Student: What is the target, and where does the antibody sit?

Tutor: It is a DUF5655 domain-containing protein from unclassified Bacteroidota. The site is mostly helical, combining the N-terminal stretch with a helix near the C-terminus.

Student: Here is the target sequence: MIKAYFNNINEVISSFASIIKRFTKTEKTYSIQKGYIKGEIVFNDDSTLSFMELKDISEKQKIKYRYHFMNNENSLIFRYDNAEHYHEISTFPHHKHLTNNIVESLEPELIDIMIEIYKTRYK

And the starting antibody Fv: VH: EVQLVQSGGGLVKPGGSLRLSCAASGITDEFFVNSWVRQAPGKGLEWVSVIGFAGGTNYADSVKGRFTISRDNSKNTLYLQMNSLRAEDTAVYYCARKIFMRRPGKNEYYWGQGTLVTVSS VL: DIQMTQSPSSLSASVGDRVTITCRASQSDDITFNWYQQKPGKAPKLLIYAADILQSGVPSRFSGSGSETEFTLTISSLHPDDFATYYCQQTNHNGRYTFGQGTKVEIK

A model of the two together, with the target as the first chain:
Amino acid sequence: MIKAYFNNINEVISSFASIIKRFTKTEKTYSIQKGYIKGEIVFNDDSTLSFMELKDISEKQKIKYRYHFMNNENSLIFRYDNAEHYHEISTFPHHKHLTNNIVESLEPELIDIMIEIYKTRYK
Amino acid sequence: EVQLVQSGGGLVKPGGSLRLSCAASGITDEFFVNSWVRQAPGKGLEWVSVIGFAGGTNYADSVKGRFTISRDNSKNTLYLQMNSLRAEDTAVYYCARKIFMRRPGKNEYYWGQGTLVTVSS
Amino acid sequence: DIQMTQSPSSLSASVGDRVTITCRASQSDDITFNWYQQKPGKAPKLLIYAADILQSGVPSRFSGSGSETEFTLTISSLHPDDFATYYCQQTNHNGRYTFGQGTKVEIK
Repeated sequence: MIKAYFNNINEVISSFASIIKRFTKTEKTYSIQKGYIKGEIVFNDDSTLSFMELKDISEKQKIKYRYHFMNNENSLIFRYDNAEHYHEISTFPHHKHLTNNIVESLEPELIDIMIEIYKTRYK
Repeated sequence: EVQLVQSGGGLVKPGGSLRLSCAASGITDEFFVNSWVRQAPGKGLEWVSVIGFAGGTNYADSVKGRFTISRDNSKNTLYLQMNSLRAEDTAVYYCARKIFMRRPGKNEYYWGQGTLVTVSS
Repeated sequence: DIQMTQSPSSLSASVGDRVTITCRASQSDDITFNWYQQKPGKAPKLLIYAADILQSGVPSRFSGSGSETEFTLTISSLHPDDFATYYCQQTNHNGRYTFGQGTKVEIK
């Protein structure tokens, strides 16, 4: 159940090993259906992705998530989260931060984030 | 349902080359990882190579520098180019595909039927 | 790279027997640990992933346990369909895969 969800996240990270210098990860299981995962991925160019998910597999969407991508000087490139701050956007509570603005986004999965990083920095 | 159909095996002399193919039928826009696994006659499974969704590759030390994994997404086909073949490369070669369905916990695993490669004088 | 050592290399058992196969990794890795079944002339079949999670469609008589460097596959009551070779497999943080050498389960 939730362990299968976390295993998939681990396998997604593994599938991008060629661009990853190192990573760390912490998992906490609250029930068969609910848990928390966080991690930090350092890429070969020293950019970083910090992520967290609070997930209940009985729900359609993640309870809480953040995917925070920074360059090698720790400056934000983008962040996806569902913090309930931007009620005016059509995708509320889901949104994407760029350097200077907030834009609409659908709820991402880690694989979507990794693909975006790959395409923008290593393609 | 995804099917993996392999081709390209056969008999080759030491130092020769072969290219294995693994054609997938089914969904073309899925996120997936491909790998090659081989099994020498009467022996166990040995991982050979992997190509990730983003195109990153990795190889077992025994084949690094001699084998190249690649894919053609337009043909939904995985390849293994095998150069400088040695007798110890004689094996049945399996292709495998792991498909990510964007919903963790629903990944699917498929294997090809296997292709025999014989390296012999 | 992680090296995987299975024990035993082979065993003989009767239908209804409890079978236990152990796999030891040379070092701990947090990525994933799987068990496969293979019958002669067939491709491997995934039984268990993430050390203890049963793959869909696999009978409940199969179970996995263990963590870090020691893992066990158990068949609680052997069926005729279970005479096969079993492999453990680990994926490390570099995306490299390693199989154990296999355990052949034969009819006694």

Tutor: Numbering is sequential along each chain, and residues without VH or VL belong to the target. All structures and effects on binding are a prediction model's presumably reasonable guesses, not measurements.

Student: What happens with VH valine 33 to leucine in CDR-H1 and VL histidine 93 to phenylalanine in CDR-L3?

Tutor: Predicted affinity is much higher, making this candidate the reference, which further changes build on. Both old residues only graze the target. VH Leu33 now rests on Ser15, while VL Phe93 covers Ser14, Ala17, Ile20 and Phe23, its backbone hydrogen-bonding to Ser14. That largely nonpolar patch plausibly suits phenylalanine, though either change may contribute.

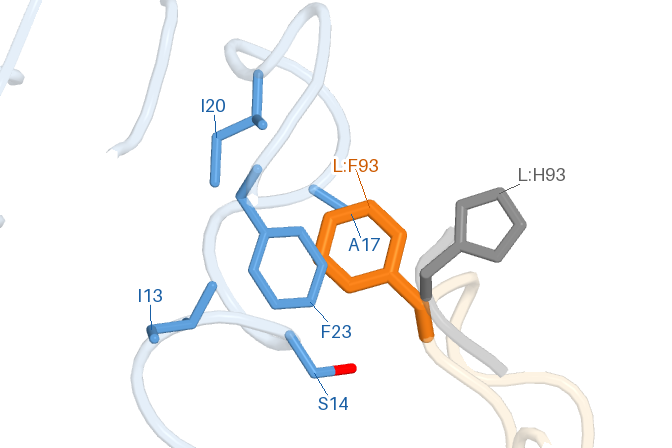
VL histidine 93 (gray) to phenylalanine (orange), with target Ser14, Ala17, Ile20 and Phe23 in blue. These views use one predicted model apiece and draw its polar contacts as dashes; the description keeps to bonds found in a majority of the models.

Student: And VH leucine 33 to isoleucine with VL phenylalanine 93 to methionine?

Tutor: The modelled interaction gets weaker. VH Ile33 still meets Ser15, but VL Met93 keeps only Phe23, suggesting that a flexible chain covers the patch less well than a ring.

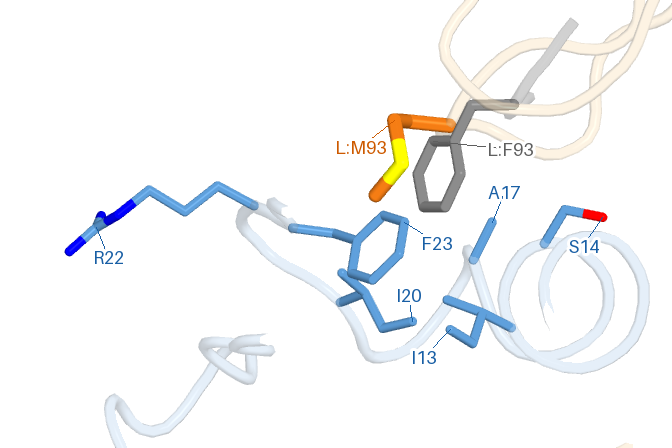
VL phenylalanine 93 to methionine, near target Ala17, Ile20 and Phe23.

Student: What about VH leucine 33 to isoleucine alone?

Tutor: Predicted affinity is lower. Either residue touches Ser15, but VH Phe53 loses its packing and backbone hydrogen bond there. Perhaps branching near the backbone disturbs the neighbouring loop.

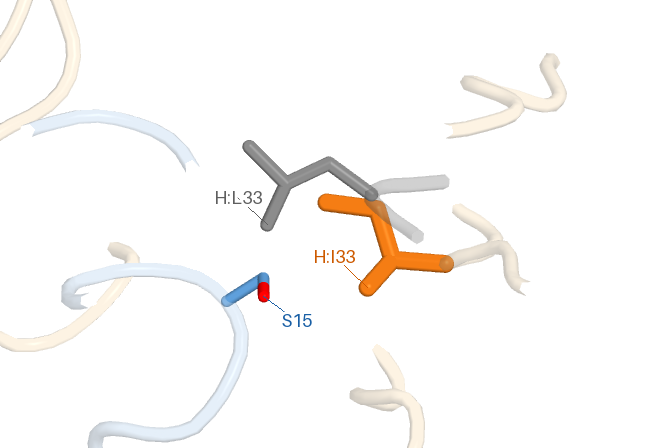
VH leucine 33 to isoleucine, beside target Ser15.

Student: Suppose we combine VH glycine 56 to leucine in CDR-H2, VH lysine 98 to arginine in CDR-H3 and VL glycine 95 to proline in CDR-L3?

Tutor: The modelled interface deteriorates. VH Leu56 trades a backbone hydrogen bond to Ser18 for packing against Phe16, Ser18 and Ile19. VH Arg98 preserves the salt bridge to Glu11, and VL Pro95 stays peripheral. Losing flexible glycines may strain the loops.

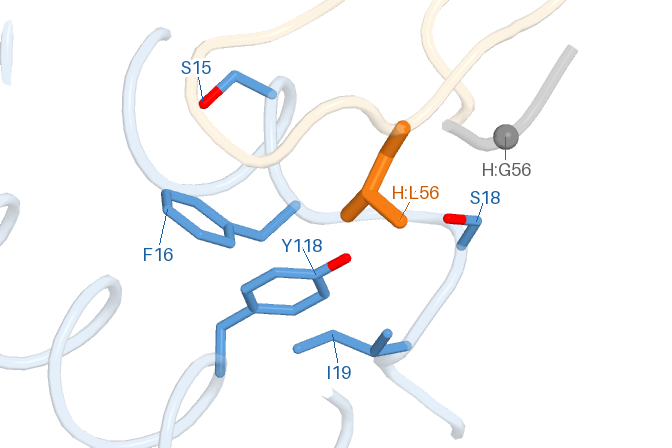
VH glycine 56 to leucine, near target Phe16, Ser18 and Ile19.

Student: How about VL aspartate 29 to isoleucine in CDR-L1 and VL aspartate 52 to serine in CDR-L2?

Tutor: Predicted affinity is far lower. VL position 29 has no lasting contact either way, but VL Ser52 gives up the salt bridge to Lys3, and VL Thr32 loses its hydrogen bond to Asn7. The missing charge pair is a plausible cause, though not isolated.

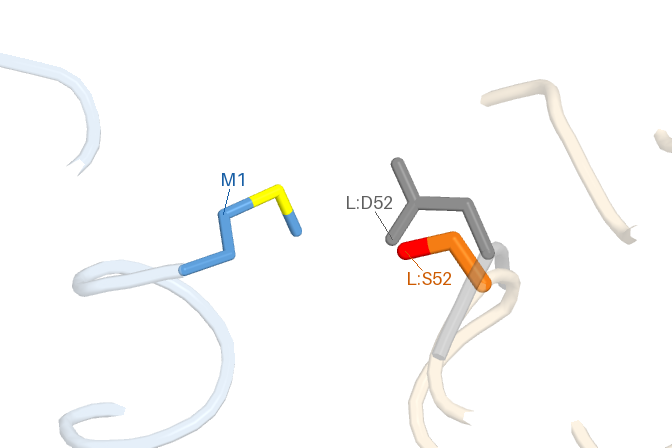
VL aspartate 52 to serine near target Met1, with the old binder overlaid on the new pose.

Student: And VH leucine 33 to phenylalanine, VH lysine 98 to arginine and, in CDR-L2, VL isoleucine 53 to valine?

Tutor: The modelled interface improves, and this becomes the reference. VH Phe33 reaches Ser14 as well as Ser15, VH Arg98 still pairs with Glu11, and VL Val53 keeps Ala4 while releasing Lys3. The broader ring may cover the helix better.

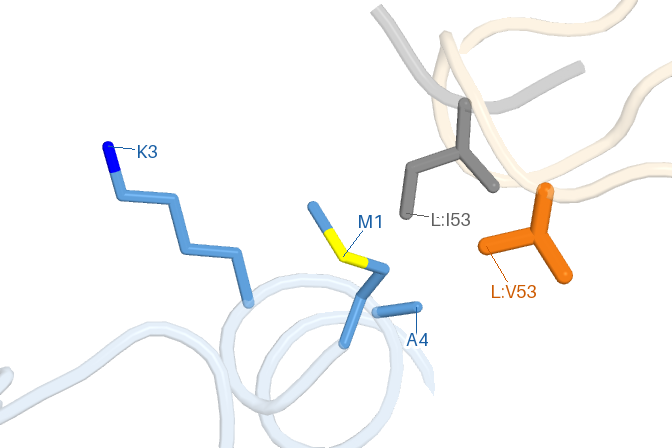
VL isoleucine 53 to valine, beside target Lys3 and Ala4.

Student: What follows from VH glycine 56 to threonine, VH arginine 98 to alanine and, in CDR-H3, VH phenylalanine 100 to leucine?

Tutor: The modelled interaction gets much weaker. VH Thr56 gains hydrogen bonds to Ser18, but VH Ala98 drops the Glu11 salt bridge, and VH Leu100 shifts from Ile111 to Glu11 and Val12. Their effects cannot be separated here.

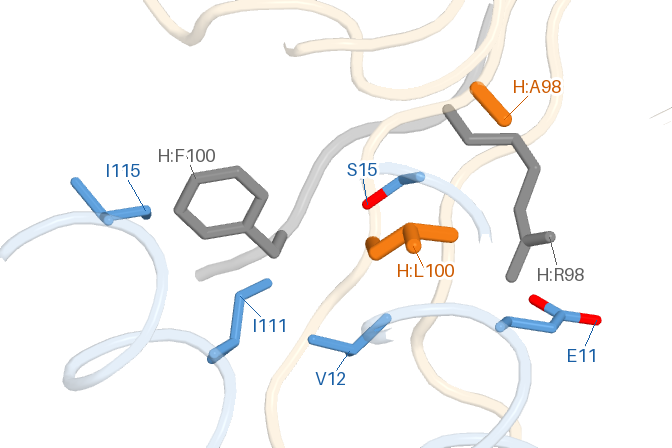
VH phenylalanine 100 to leucine and arginine 98 to alanine, near target Glu11, Val12 and Ile111.

Student: What about VH phenylalanine 53 to proline in CDR-H2, VH tyrosine 109 to asparagine in CDR-H3 and VL asparagine 94 to arginine in CDR-L3?

Tutor: This candidate has far lower predicted affinity. VH Pro53 loses Phe16, Ile115, Tyr118 and the backbone hydrogen bond to Ser15. Proline lacks both an aromatic ring and an amide hydrogen, which probably matters. VH Asn109 loses a faint Glu11 contact, while VL Arg94 gains a hydrogen bond to Ala17's backbone.

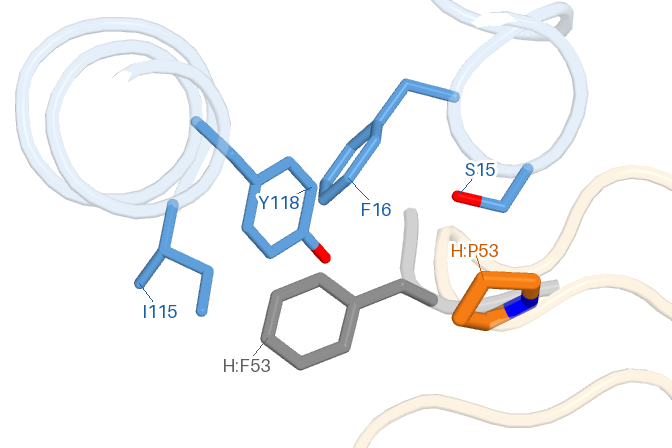
VH phenylalanine 53 to proline, with target Ser15, Phe16, Ile115 and Tyr118.

Student: And VH arginine 98 to serine with VH arginine 103 to proline, both in CDR-H3?

Tutor: Predicted affinity is about the same, so the reference stays. Their respective salt bridges to Glu11 and Glu107 disappear, so neither seems essential. New packing by VH Arg102 against Glu109 and Asp112 may compensate.

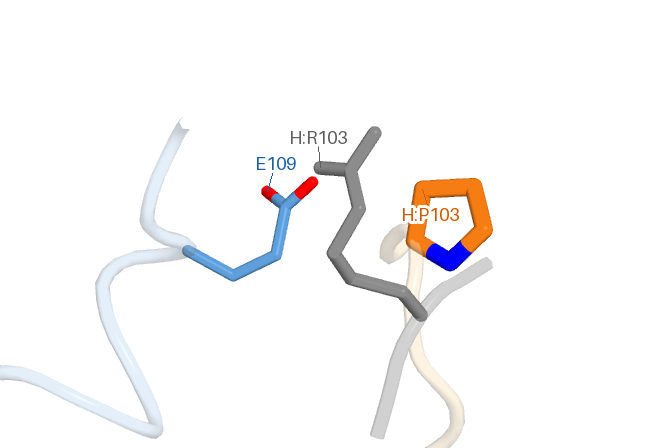
VH arginine 103 to proline near target Glu109, with the old binder overlaid on the new pose.

Student: What does VH glycine 52 to alanine do in CDR-H2?

Tutor: The modelled interaction gets stronger, giving a new reference. Glycine hardly reaches Ser15, whereas alanine sits against it, its methyl presumably filling a small gap.

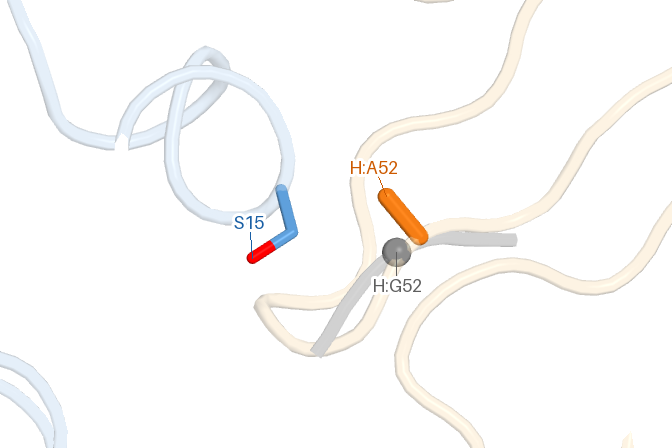
VH glycine 52 to alanine, beside target Ser15.

Student: How about VH phenylalanine 100 to asparagine and VH proline 104 to lysine in CDR-H3, plus VL threonine 32 to isoleucine in CDR-L1?

Tutor: The modelled interface deteriorates. VH Asn100 keeps Ile111 and hydrogen-bonds to Asn8, but leaves Glu11 and Val12. VH Lys104 finds no stable partner, and VL Ile32 lacks the hydroxyl to bond with Asn7. Lost packing and that lost bond may both count.

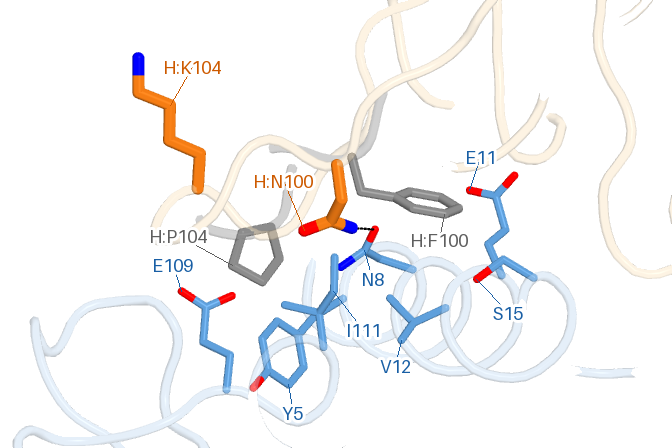
VH phenylalanine 100 to asparagine and proline 104 to lysine, near target Tyr5, Asn8, Val12 and Ile111.

Student: What if only VH phenylalanine 33 goes back to leucine?

Tutor: Predicted affinity is lower. The ring lies against Ser14 and Ser15, while leucine now holds neither, supporting a contribution from the ring itself.

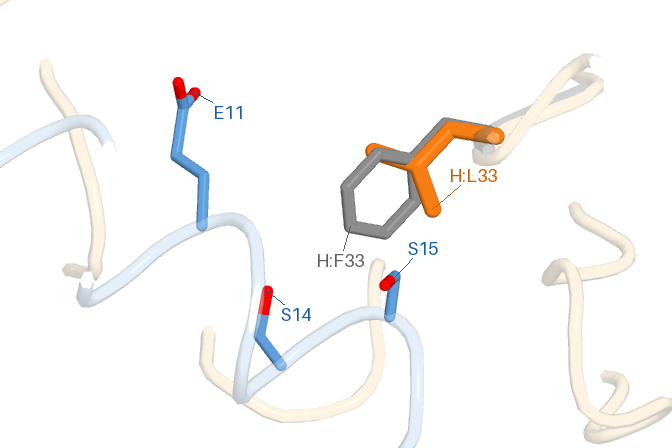
VH phenylalanine 33 to leucine, with target Glu11, Ser14 and Ser15.

Student: And VH proline 104 to glycine?

Tutor: The modelled interaction is essentially unchanged, and the reference stands. A glancing contact with Tyr5 gives way to one with Glu109, suggesting a peripheral position.

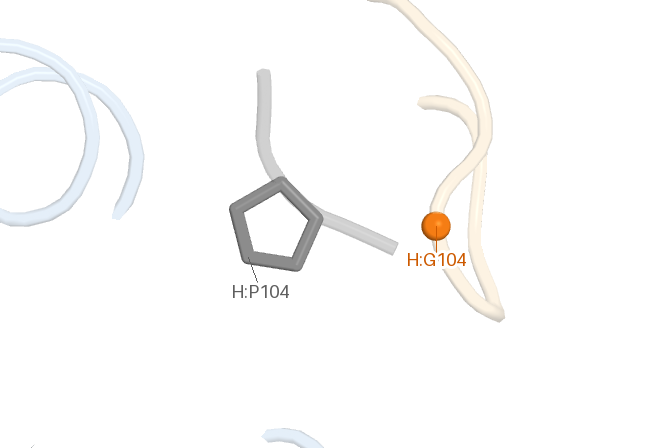
VH proline 104 to glycine, with the old binder overlaid on the new pose and no target residue close enough to draw.

Student: What about VH phenylalanine 32 to leucine in CDR-H1 with VH asparagine 107 to serine in CDR-H3?

Tutor: The modelled interface improves, and both changes are kept. VH Leu32 retains Ser15 and exchanges Phe16, Ile111 and Ile115 for Glu11 and Val12. VH Ser107 turns a faint Asn8 contact into backbone and side-chain hydrogen bonds. Smaller residues may settle closer to this helix.

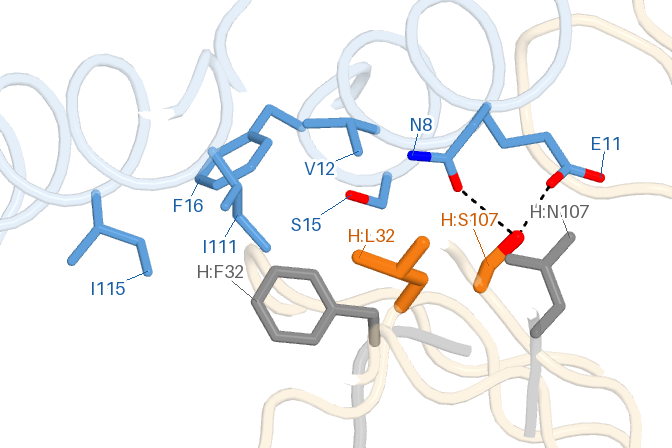
VH phenylalanine 32 to leucine and asparagine 107 to serine, near target Asn8, Glu11, Val12 and Ser15.

Student: Which candidate is best overall?

Tutor: That one, with far higher predicted affinity than the start. It carries VH Leu32, VH Phe33, VH Ala52, VH Arg98, VH Ser107, VL Val53 and VL Phe93: VH: EVQLVQSGGGLVKPGGSLRLSCAASGITDEFLFNSWVRQAPGKGLEWVSVIAFAGGTNYADSVKGRFTISRDNSKNTLYLQMNSLRAEDTAVYYCARRIFMRRPGKSEYYWGQGTLVTVSS VL: DIQMTQSPSSLSASVGDRVTITCRASQSDDITFNWYQQKPGKAPKLLIYAADVLQSGVPSRFSGSGSETEFTLTISSLHPDDFATYYCQQTNFNGRYTFGQGTKVEIK

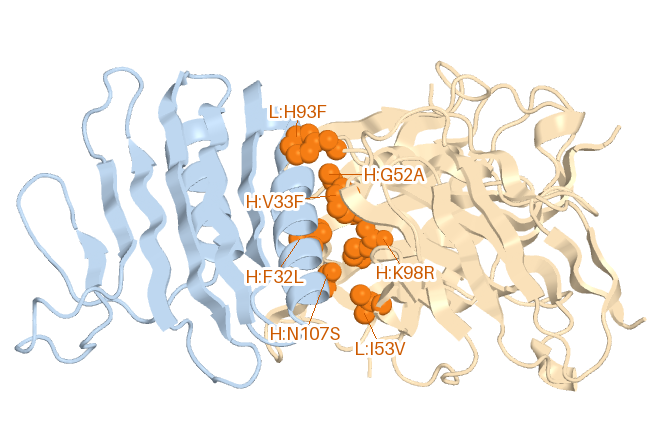
The final complex, with the target pale blue, the binder pale orange and changed side chains as orange spheres.

Student: So what does this target want from a binder?

Tutor: The predictions favor aromatic rings along its helices: VH Phe33 on Ser14 and Ser15, VH Phe53 on Phe16 and Ile115, VH Phe100 on Val12 and Ile111, and VL Phe93 on Ala17, Ile20 and Phe23. They also favor small VH Ala52 against Ser15 and, as a pair, VH Leu32 with VH Ser107, which bonds to Asn8. Polar partners appear useful too: VL Asp52 for Lys3 and VL Thr32 for Asn7.

They argue against leucine or isoleucine at VH 33. Less certainly, since those changes come in groups, they discourage proline at VH 53, replacing VH Gly56, and removing the other rings or the charge at VL 52.